The antibody Fv described here covers a helix, a short neighbouring strand with its preceding loop, and the C-terminal tail of the bacterial UPF0102 protein A3F13_00320. All structures and effects on binding are computed predictions, not measurements.

Target sequence: MSVDLEKNTVVIGNLAEEDACQFLKKQGLIFVEKNFTVYDQNGKKNGEIDLIMRDGDYHVFIEVKTRSNPNYGNSLEMISKQKIARIIRTATRFLQHGDLLDNTYCRFDVIGISQSLEKPNTQTITWIKDAFQVQY

Starting design: VH: QVQLVQSGAEVKKPGASVKVSCKASGYTFILSYINWVRQAPRQGLEWMGMIRVEDGDTRYAQKFKDRVTMTRDTSTSTVYMELSSLRSEDTAVYYCARSSAAIFFLTLSYWGQGTLVTVSS VL: DIVMTQTPLSLSVTPGQPASISCRSSESIENSNGLILLYWYLHKPGQPPQLLIYLAEDLFSGVPDRFSGSGSGTDFTLKISRVEAEDVGVYYCMQGLQIPFTFGGGTKVEIK

Predicted structure:
């Protein structure tokens, strides 16, 4: 029996985002949208937000990361400067489309999902609230 | 939808003060900075300072720091800019302009209609 | 203070033709997130200034897509693919990285 590793990888990624969504719902957040995508003038993908939730008066833009090693340093060191800028630009486009720019708080969170090497059937979910902020 | 409506034109003598108002509507007032920008006759645009509406924190250009005071009144959704010790070179159109506090790189996104202040003997 | 230098000082453009305006900053205007805090405004006669482009290349809500921004480092460009009568006015670039926020000297665009 051969396994389609590329197809299984896509399925695992989708499950990770779904697991993150369910985890956050249990924390009281309300689902808004997933995989919000913006395109440039040539129709090429120019940014994507994995998950958008509401937490009270906040719109929360969430990056979901999966890792095989649960002993990672932190999610901020894993997200490049270019990726952060892209997430912020994409979130701004979402807020403009909904006329929300002036009517909501927002923040950027990271959900890390890793499998324990000590207990291979156990997932560790790390939730970093306000993982990065729009800065001058 | 977003509107910034300013008080009317003023004529002042040198040494006086002027206080210009900027009333905001169409958005959540406390989620903004209000900036003041002026334009003297035949000149470009000059940023004077800003106020964070939520807590009233102010930042002024060094040029104006000793003469400008910005305040807000959240009950009326109004920001005020007061410029003291007026000189003839302070003759300009004064604009208020808002920046988003949620994503504050959207700077000076909406502007008021402007207020002409004329300083003459 | 960061100095913003615009060229040209004025443009006279045949309707329907492209226009290009240059802006140079005296130092980098990239923030810690990697965002380029460059803005373009249009000051039409009889109206307050209006935001056209933020973050060097992003169109503000309601701005026609014949406007585009580009640039890197300290050199930035605003382009109008086909100039229309309503585009007449003075164009300003601005940096939003450091207070005081500073504007370019302006570029007057006219129809000939």
């Amino acid at each position: 029996m051969s396994v389609d590793l590329e197809k299984n990888t896509v399925v695992i990624g989708n499950l990770a985002e779904e697991d993150a969504c369910q985890f956050l719902k249990k924390q009281g957040l309300i689902f808004v949208e997933k995989n919000f995508t913006v395109y440039d003038q040539n129709g090429k993908k120019n940014g994507e937000i994995d998950l958008i939730m509401r937490d009270g008066d906040y719109h929360v833009f969430i990056e979901v990361k999966t890792r095989s090693n649960p002993n990672y340093g932190n999610s901020l060191e894993m997200i490049s400067k270019q990726k952060i800028a892209r997430i912020i630009r994409t979130a701004t486009r979402f807020l403009q489309h909904g006329d929300l720019l002036d009517n909501t708080y927002c923040r950027f969170d990271v959900i890390g999902i890793s499998q324990s090497l000590e207990k291979p059937n156990t997932q560790t979910i790390t939730w970093i609230k306000d993982a990065f902020q729009v800065q001058y | 939808q977003v509107q910034l409506v300013q008080s009317g034109a003023e004529v002042k003598k040198p040494g006086a003060s002027v206080k210009v108002s900027c009333k905001a509507s169409g958005y959540t007032f406390i989620l903004s900075y209000i900036n003041w920008v002026r334009q003297a006759p035949r000149q470009g645009l000059e940023w004077m300072g800003m106020i964070r509406v939520e807590d009233g924190d102010t930042r002024y250009a060094q040029k104006f720091k000793d003469r400008v005071t910005m305040t807000r009144d959240t009950s009326t959704s109004t920001v005020y800019m007061e410029l003291s010790s007026l000189r003839s070179e302070d003759t300009a159109v004064y604009y208020c302009a808002r920046s988003s506090a949620a994503i504050f790189f959207l700077t000076l996104s909406y502007w008021g209609q402007g207020t002409l202040v004329t300083v003459s003997s | 203070d960061i100095v913003m230098t615009q060229t040209p000082l004025s443009l006279s453009v045949t309707p329907g033709q492209p226009a290009s305006i240059s802006c140079r900053s005296s130092e980098s205007i990239e923030n810690s997130n990697g965002l380029i805090l460059l803005y373009w405004y249009l000051h039409k006669p009889g109206q307050p200034p209006q935001l056209l482009i933020y973050l060097a290349e992003d169109l503000f809500s309601g701005v026609p897509d014949r406007f585009s921004g580009s640039g890197s480092g300290t050199d930035f460009t605003l382009k109008i693919s086909r100039v229309e009568a309503e585009d007449v006015g003075v164009y300003y670039c601005m940096q939003g990285l450091q207070i005081p926020f500073t504007f370019g000297g302006g570029t007057k665009v006219e129809i000939k």

Numbering runs sequentially along each chain. Binder residues are marked heavy or light, and unmarked residues belong to the target. Each step is compared with the reference, the best design up to that point, which is initially the starting design.

Step 1 introduces heavy F105R in CDR-H3, where the phenylalanine rests against I88, T92 and V134. The mutation is expected to help, and the variant becomes the reference. The arginine lies against Y136 and hydrogen-bonds to it through its own backbone, while heavy F104 picks up V134. The gain may come from this rearrangement along the tail, since no salt bridge to the new charge appears.

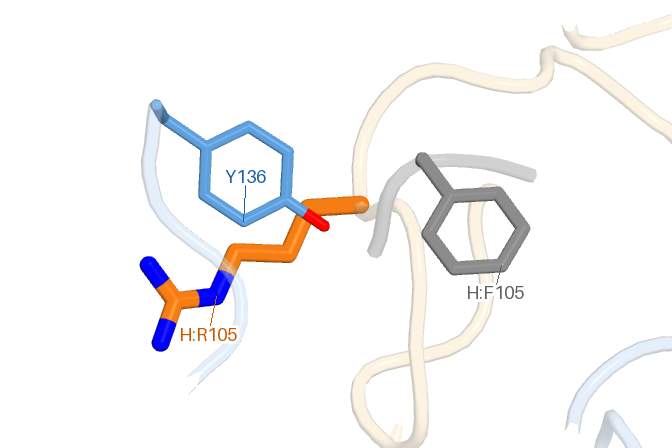
Heavy F105R beside target Y136, with the old binder overlaid on the new pose (old side chain gray, new orange, target residues blue). Here and below, any dashes link polar atoms that lie close in one sampled model; the text counts only contacts that most of the models share.

In step 2, light N33Q lengthens a CDR-L1 residue that touches I84, I88, V134 and Q135 and hydrogen-bonds to the backbone of Q133 and Q135. This is also expected to help and is carried forward. Glutamine keeps these interactions except the one with I88. The contacts do not explain the gain, though the longer amide may reach the tail with less strain.

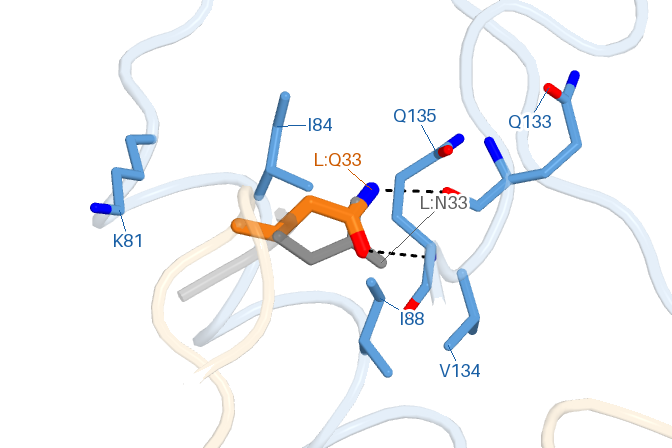
Light N33Q among target I84, I88, Q133, V134 and Q135.

Step 3 tests light N31H + Y54N. In CDR-L1, light N31 hydrogen-bonds to the backbone of Q135, while the framework residue light Y54 leans on T92 and Q96 and hydrogen-bonds to the latter. The pair is expected to hurt severely and is dropped. The complex cannot be modelled with confidence, so the new contacts are unknown. Polar anchors on both tail and helix may be disturbed, but neither mutation can be singled out.

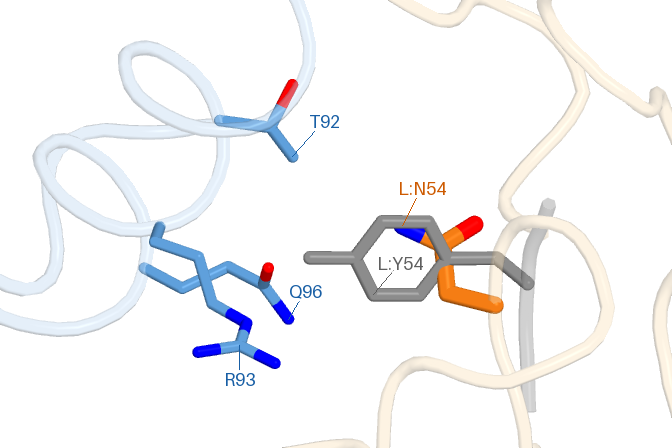
Light Y54N with target T92, R93 and Q96.

Heavy A102L + I103L, in step 4, alters the middle of CDR-H3. The alanine only grazes L101, T104 and C106, whereas the isoleucine sits among A91, T92, L95, C106 and F108. Together the mutations are expected to hurt greatly, and the reference stands. Heavy L102 reaches Y105, but heavy L103 retains only L95 and C106, and heavy R105 loses its hydrogen bond to Y136. A poorer fit between helix and strand is a plausible cause, to which either leucine could contribute.

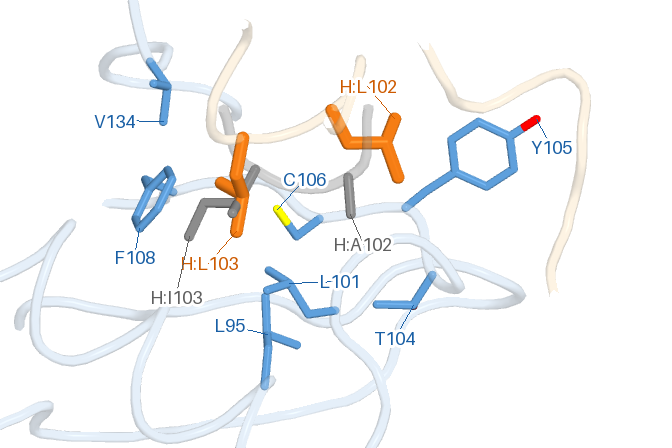
Heavy A102L + I103L with target L95, L101, Y105, C106 and F108.

Step 5 combines heavy F104W + light L35P. Heavy F104 contacts I88, T92, V134 and Y136, and light L35 in CDR-L1 covers A85, I88 and R89. This combination is expected to hurt badly and is not kept. No reliable placement of the binder emerges. Tryptophan may crowd the space between helix and tail, or proline may distort CDR-L1.

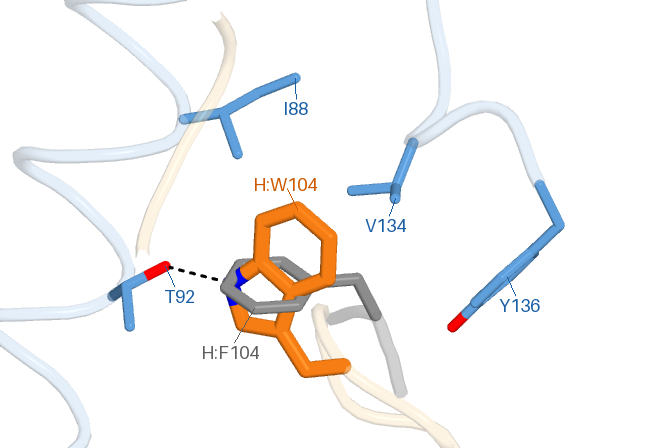
Heavy F104W with target I88, T92, V134 and Y136.

In step 6, light Q33E puts a carboxylate in place of the amide that contacts I84, V134 and Q135 and hydrogen-bonds to the tail backbone. It is expected to hurt sharply, so glutamine stays. The binder adopts a different pose, with the glutamate touching Q123 and hydrogen-bonding to its backbone. Ionized glutamate cannot donate a hydrogen bond to a backbone carbonyl, which probably makes the original site unsuitable.

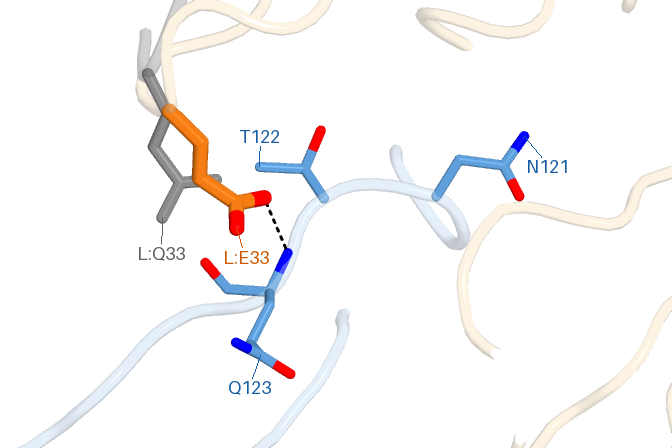
Light Q33E near target N121, T122 and Q123, with the old binder overlaid on the new pose.

Step 7 replaces the same tail-bound glutamine with a nonpolar residue, light Q33L. This too is expected to hurt greatly and is discarded. Leucine still touches I84 and V134 but forms no hydrogen bonds to the tail, and light N31 loses its hold on Q135. Across the four residues tried here, the preference appears to be for a neutral amide, with hydrophobic contact alone insufficient.

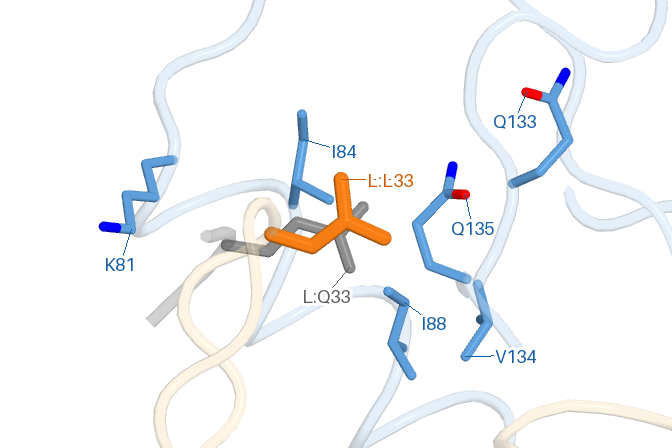
Light Q33L among target I84, I88, Q133, V134 and Q135.

Step 8 makes heavy A102Q + T107M in CDR-H3, where the alanine brushes L101, T104 and C106 and the threonine has no consistent target contact. The pair is expected to help, and both mutations enter the reference. Glutamine lies against Y105 and methionine reaches T92, while heavy I103 trades C106 for I88. The longer side chains probably cover more of the target, although their separate contributions are unresolved. Contact with Y105 is no guarantee, since the leucine in step 4 makes it too.

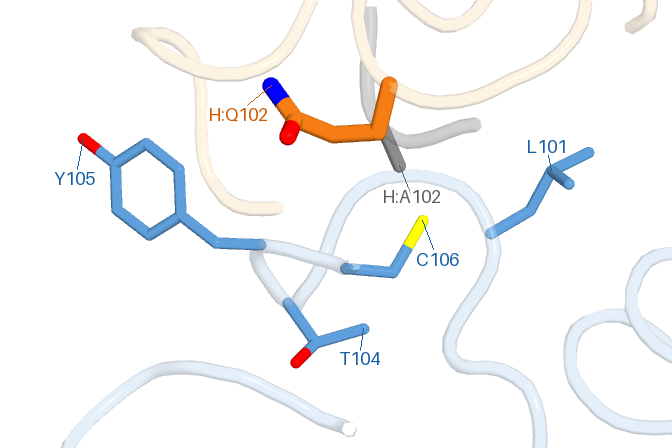
Heavy A102Q with target L101, T104, Y105 and C106.

Light F101P, in step 9, changes a CDR-L3 residue that has no lasting contact with the target. It is expected to help and gives the new reference. Proline also stays off the target, but light L97 now meets Y136, light N31 regains packing against Q135, and heavy I103 exchanges T92 for F108. The effect is presumably indirect, perhaps through the shape of CDR-L3.

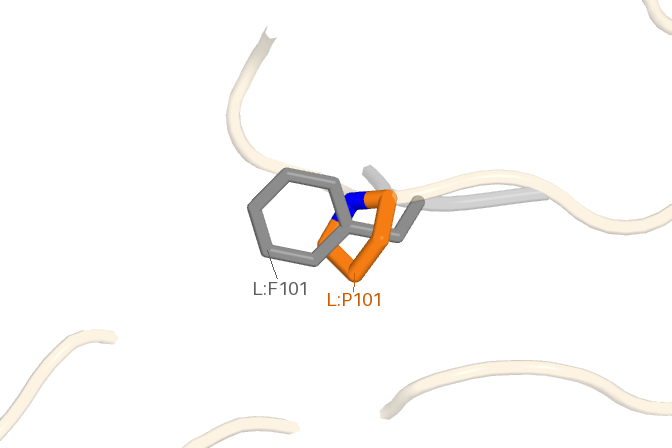
Light F101P, with no target residue close enough to be drawn.

Step 10 introduces light S61D in CDR-L2, where the serine's backbone hydrogen-bonds to Q96. The mutation is expected to make little difference, and the reference is retained. Aspartate keeps that bond and rests against Q96, while light Y54 and light L59 add hydrogen bonds to R93. An interaction made through the main chain may depend little on the side chain.

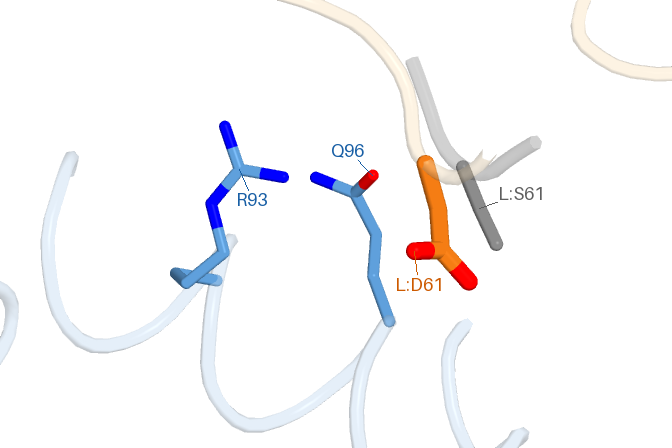
Light S61D beside target R93 and Q96.

In step 11, heavy S100G removes a CDR-H3 hydroxyl that hydrogen-bonds to the backbone of L101. Predicted binding is essentially unchanged, so serine remains. The glycine backbone bonds to D102 instead, while heavy Y27 loses its packing against that residue and heavy T28 its backbone bond to it. Gains and losses seem to cancel.

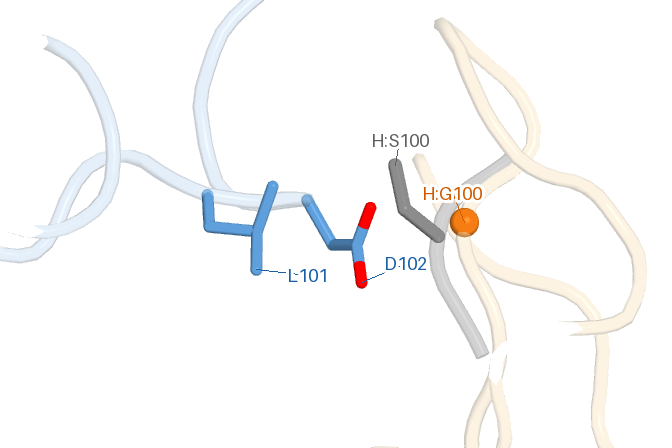
Heavy S100G beside target L101 and D102.

Step 12 tests light L97Y, at a CDR-L3 position that touches Y136. It is expected neither to help nor to hurt and is not carried forward. Tyrosine contacts the same residue, suggesting that leucine already supplies the useful surface.

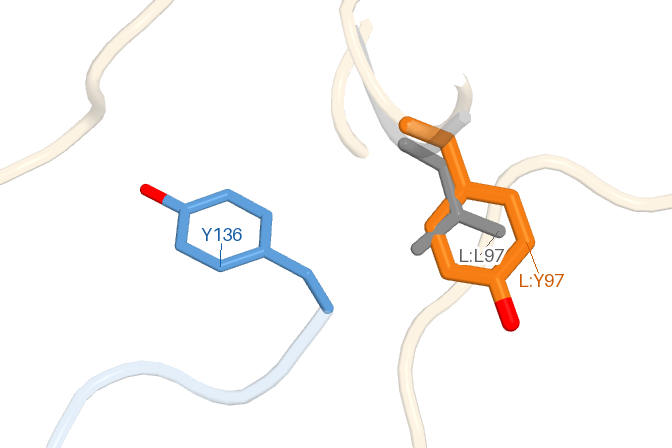
Light L97Y beside target Y136.

Heavy S100V + F104P follows in step 13. The serine bonds to the L101 backbone, and the phenylalanine contacts I88, T92 and V134 while its backbone hydrogen-bonds to Y136. The pair is expected to hurt severely and is set aside. Valine touches L101 without a hydrogen bond, and proline keeps only T92. Lacking both an aromatic ring and a backbone NH, proline plausibly breaks the bridge from helix to tail. Step 11 suggests that the serine hydroxyl is dispensable, but the bulk of valine may carry its own cost.

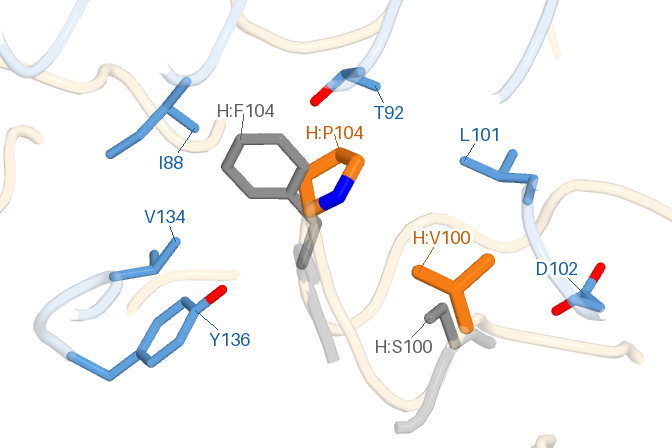
Heavy S100V + F104P with target I88, T92, L101, D102, V134 and Y136.

In step 14, heavy R105G replaces the arginine that lies against Y136 and bonds to it through the main chain. This is expected to hurt greatly, and arginine is kept. Glycine hardly reaches Y136, light L97 loses that residue too, and light N31 no longer packs against Q135. The long side chain probably helps seat the tail, and glycine may also loosen CDR-H3.

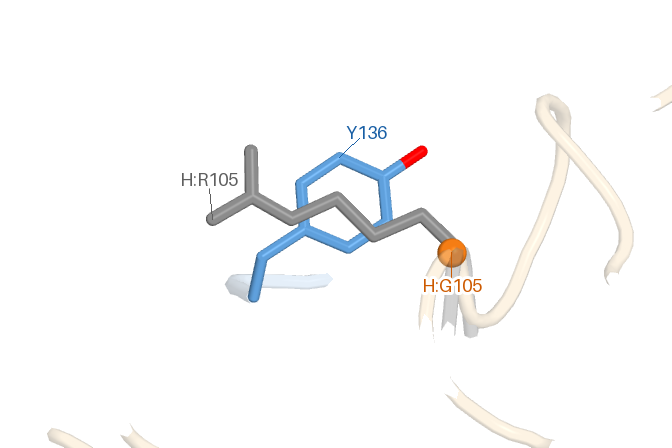
Heavy R105G beside target Y136.

Step 15 makes light N31D, where the asparagine touches Q135 and hydrogen-bonds to its backbone. The mutation is expected to hurt, leaving the reference as it is. Aspartate still touches Q135 but loses the bond, and heavy R105 loses its bond to Y136. As in step 6, the likely cause is the exchange of an amide donor for a carboxylate.

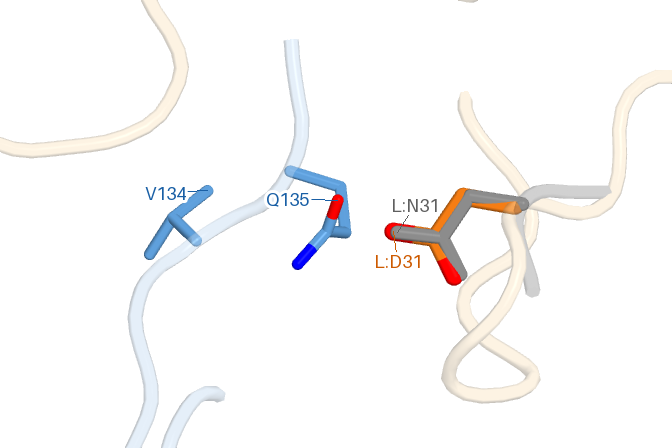
Light N31D beside target V134 and Q135.

Step 16 pairs light L37T + G96W, in CDR-L1 and CDR-L3 respectively. The leucine rests against Y136, which the glycine only skims. These mutations are expected to hurt and are not adopted. Neither new residue keeps a stable target contact. Threonine may be too short to reach Y136 and tryptophan too large to fit beside it, but the two effects are not separated.

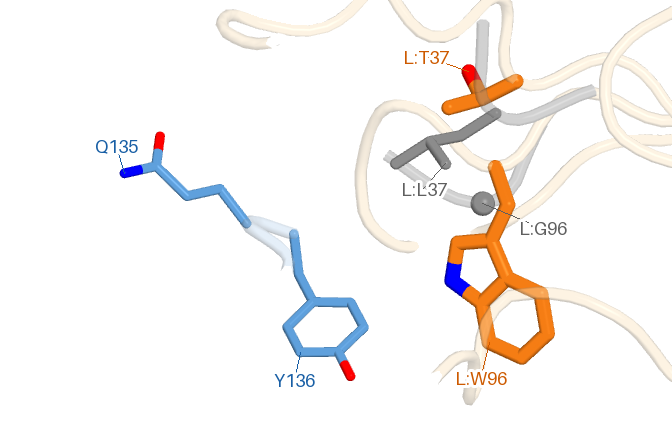
Light L37T + G96W with target Q135 and Y136.

The best design in the series is the reference from step 9, carrying heavy A102Q + F105R + T107M and light N33Q + F101P. It is predicted to bind far better than the starting design, and its interface is modelled with confidence.

Final design: VH: QVQLVQSGAEVKKPGASVKVSCKASGYTFILSYINWVRQAPRQGLEWMGMIRVEDGDTRYAQKFKDRVTMTRDTSTSTVYMELSSLRSEDTAVYYCARSSAQIFRLMLSYWGQGTLVTVSS VL: DIVMTQTPLSLSVTPGQPASISCRSSESIENSQGLILLYWYLHKPGQPPQLLIYLAEDLFSGVPDRFSGSGSGTDFTLKISRVEAEDVGVYYCMQGLQIPPTFGGGTKVEIK

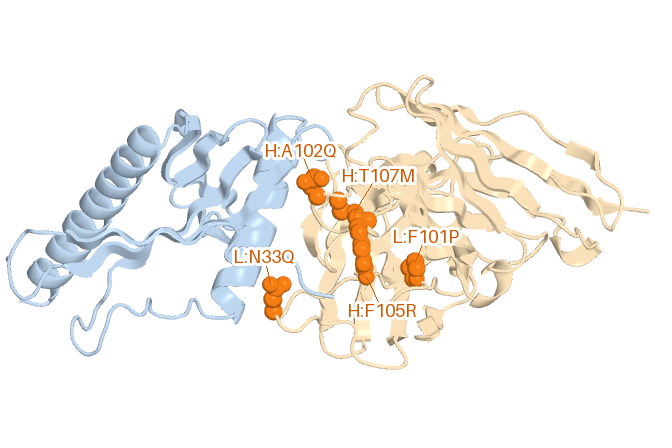
The final complex, with the target pale blue, the binder pale orange and side chains that differ from the start shown as orange spheres.

The predictions favor a binder that holds the target's tail and helix together. Along the tail, they favor neutral amides that hydrogen-bond to the backbone of Q133 and Q135, with asparagine at light 31 and glutamine at light 33. In CDR-H3, the favored arrangement has hydrophobic heavy I103 against I88 and F108, and aromatic heavy F104 spanning I88, T92 and V134. The long side chain of heavy R105 joins light L37 and light L97 around Y136. Heavy Q102 and heavy M107 are favored as a pair, and light P101 seems to act from outside the interface.

The modelled complex also has salt bridges from heavy R98 to D102 and from light E57 and light D58 to R89, none of which is varied, along with the ring and hydroxyl of light Y54 at T92 and Q96. Light 61, light 97 and heavy 100 tolerate the single mutations tried without a predicted gain. The predictions argue against acids at light 31 or 33, leucine at light 33 and glycine at heavy 105. With less certainty, because the mutations come in pairs, they also argue against reshaping heavy I103 or heavy F104, placing proline at light 35, or shortening light L37 or light Y54.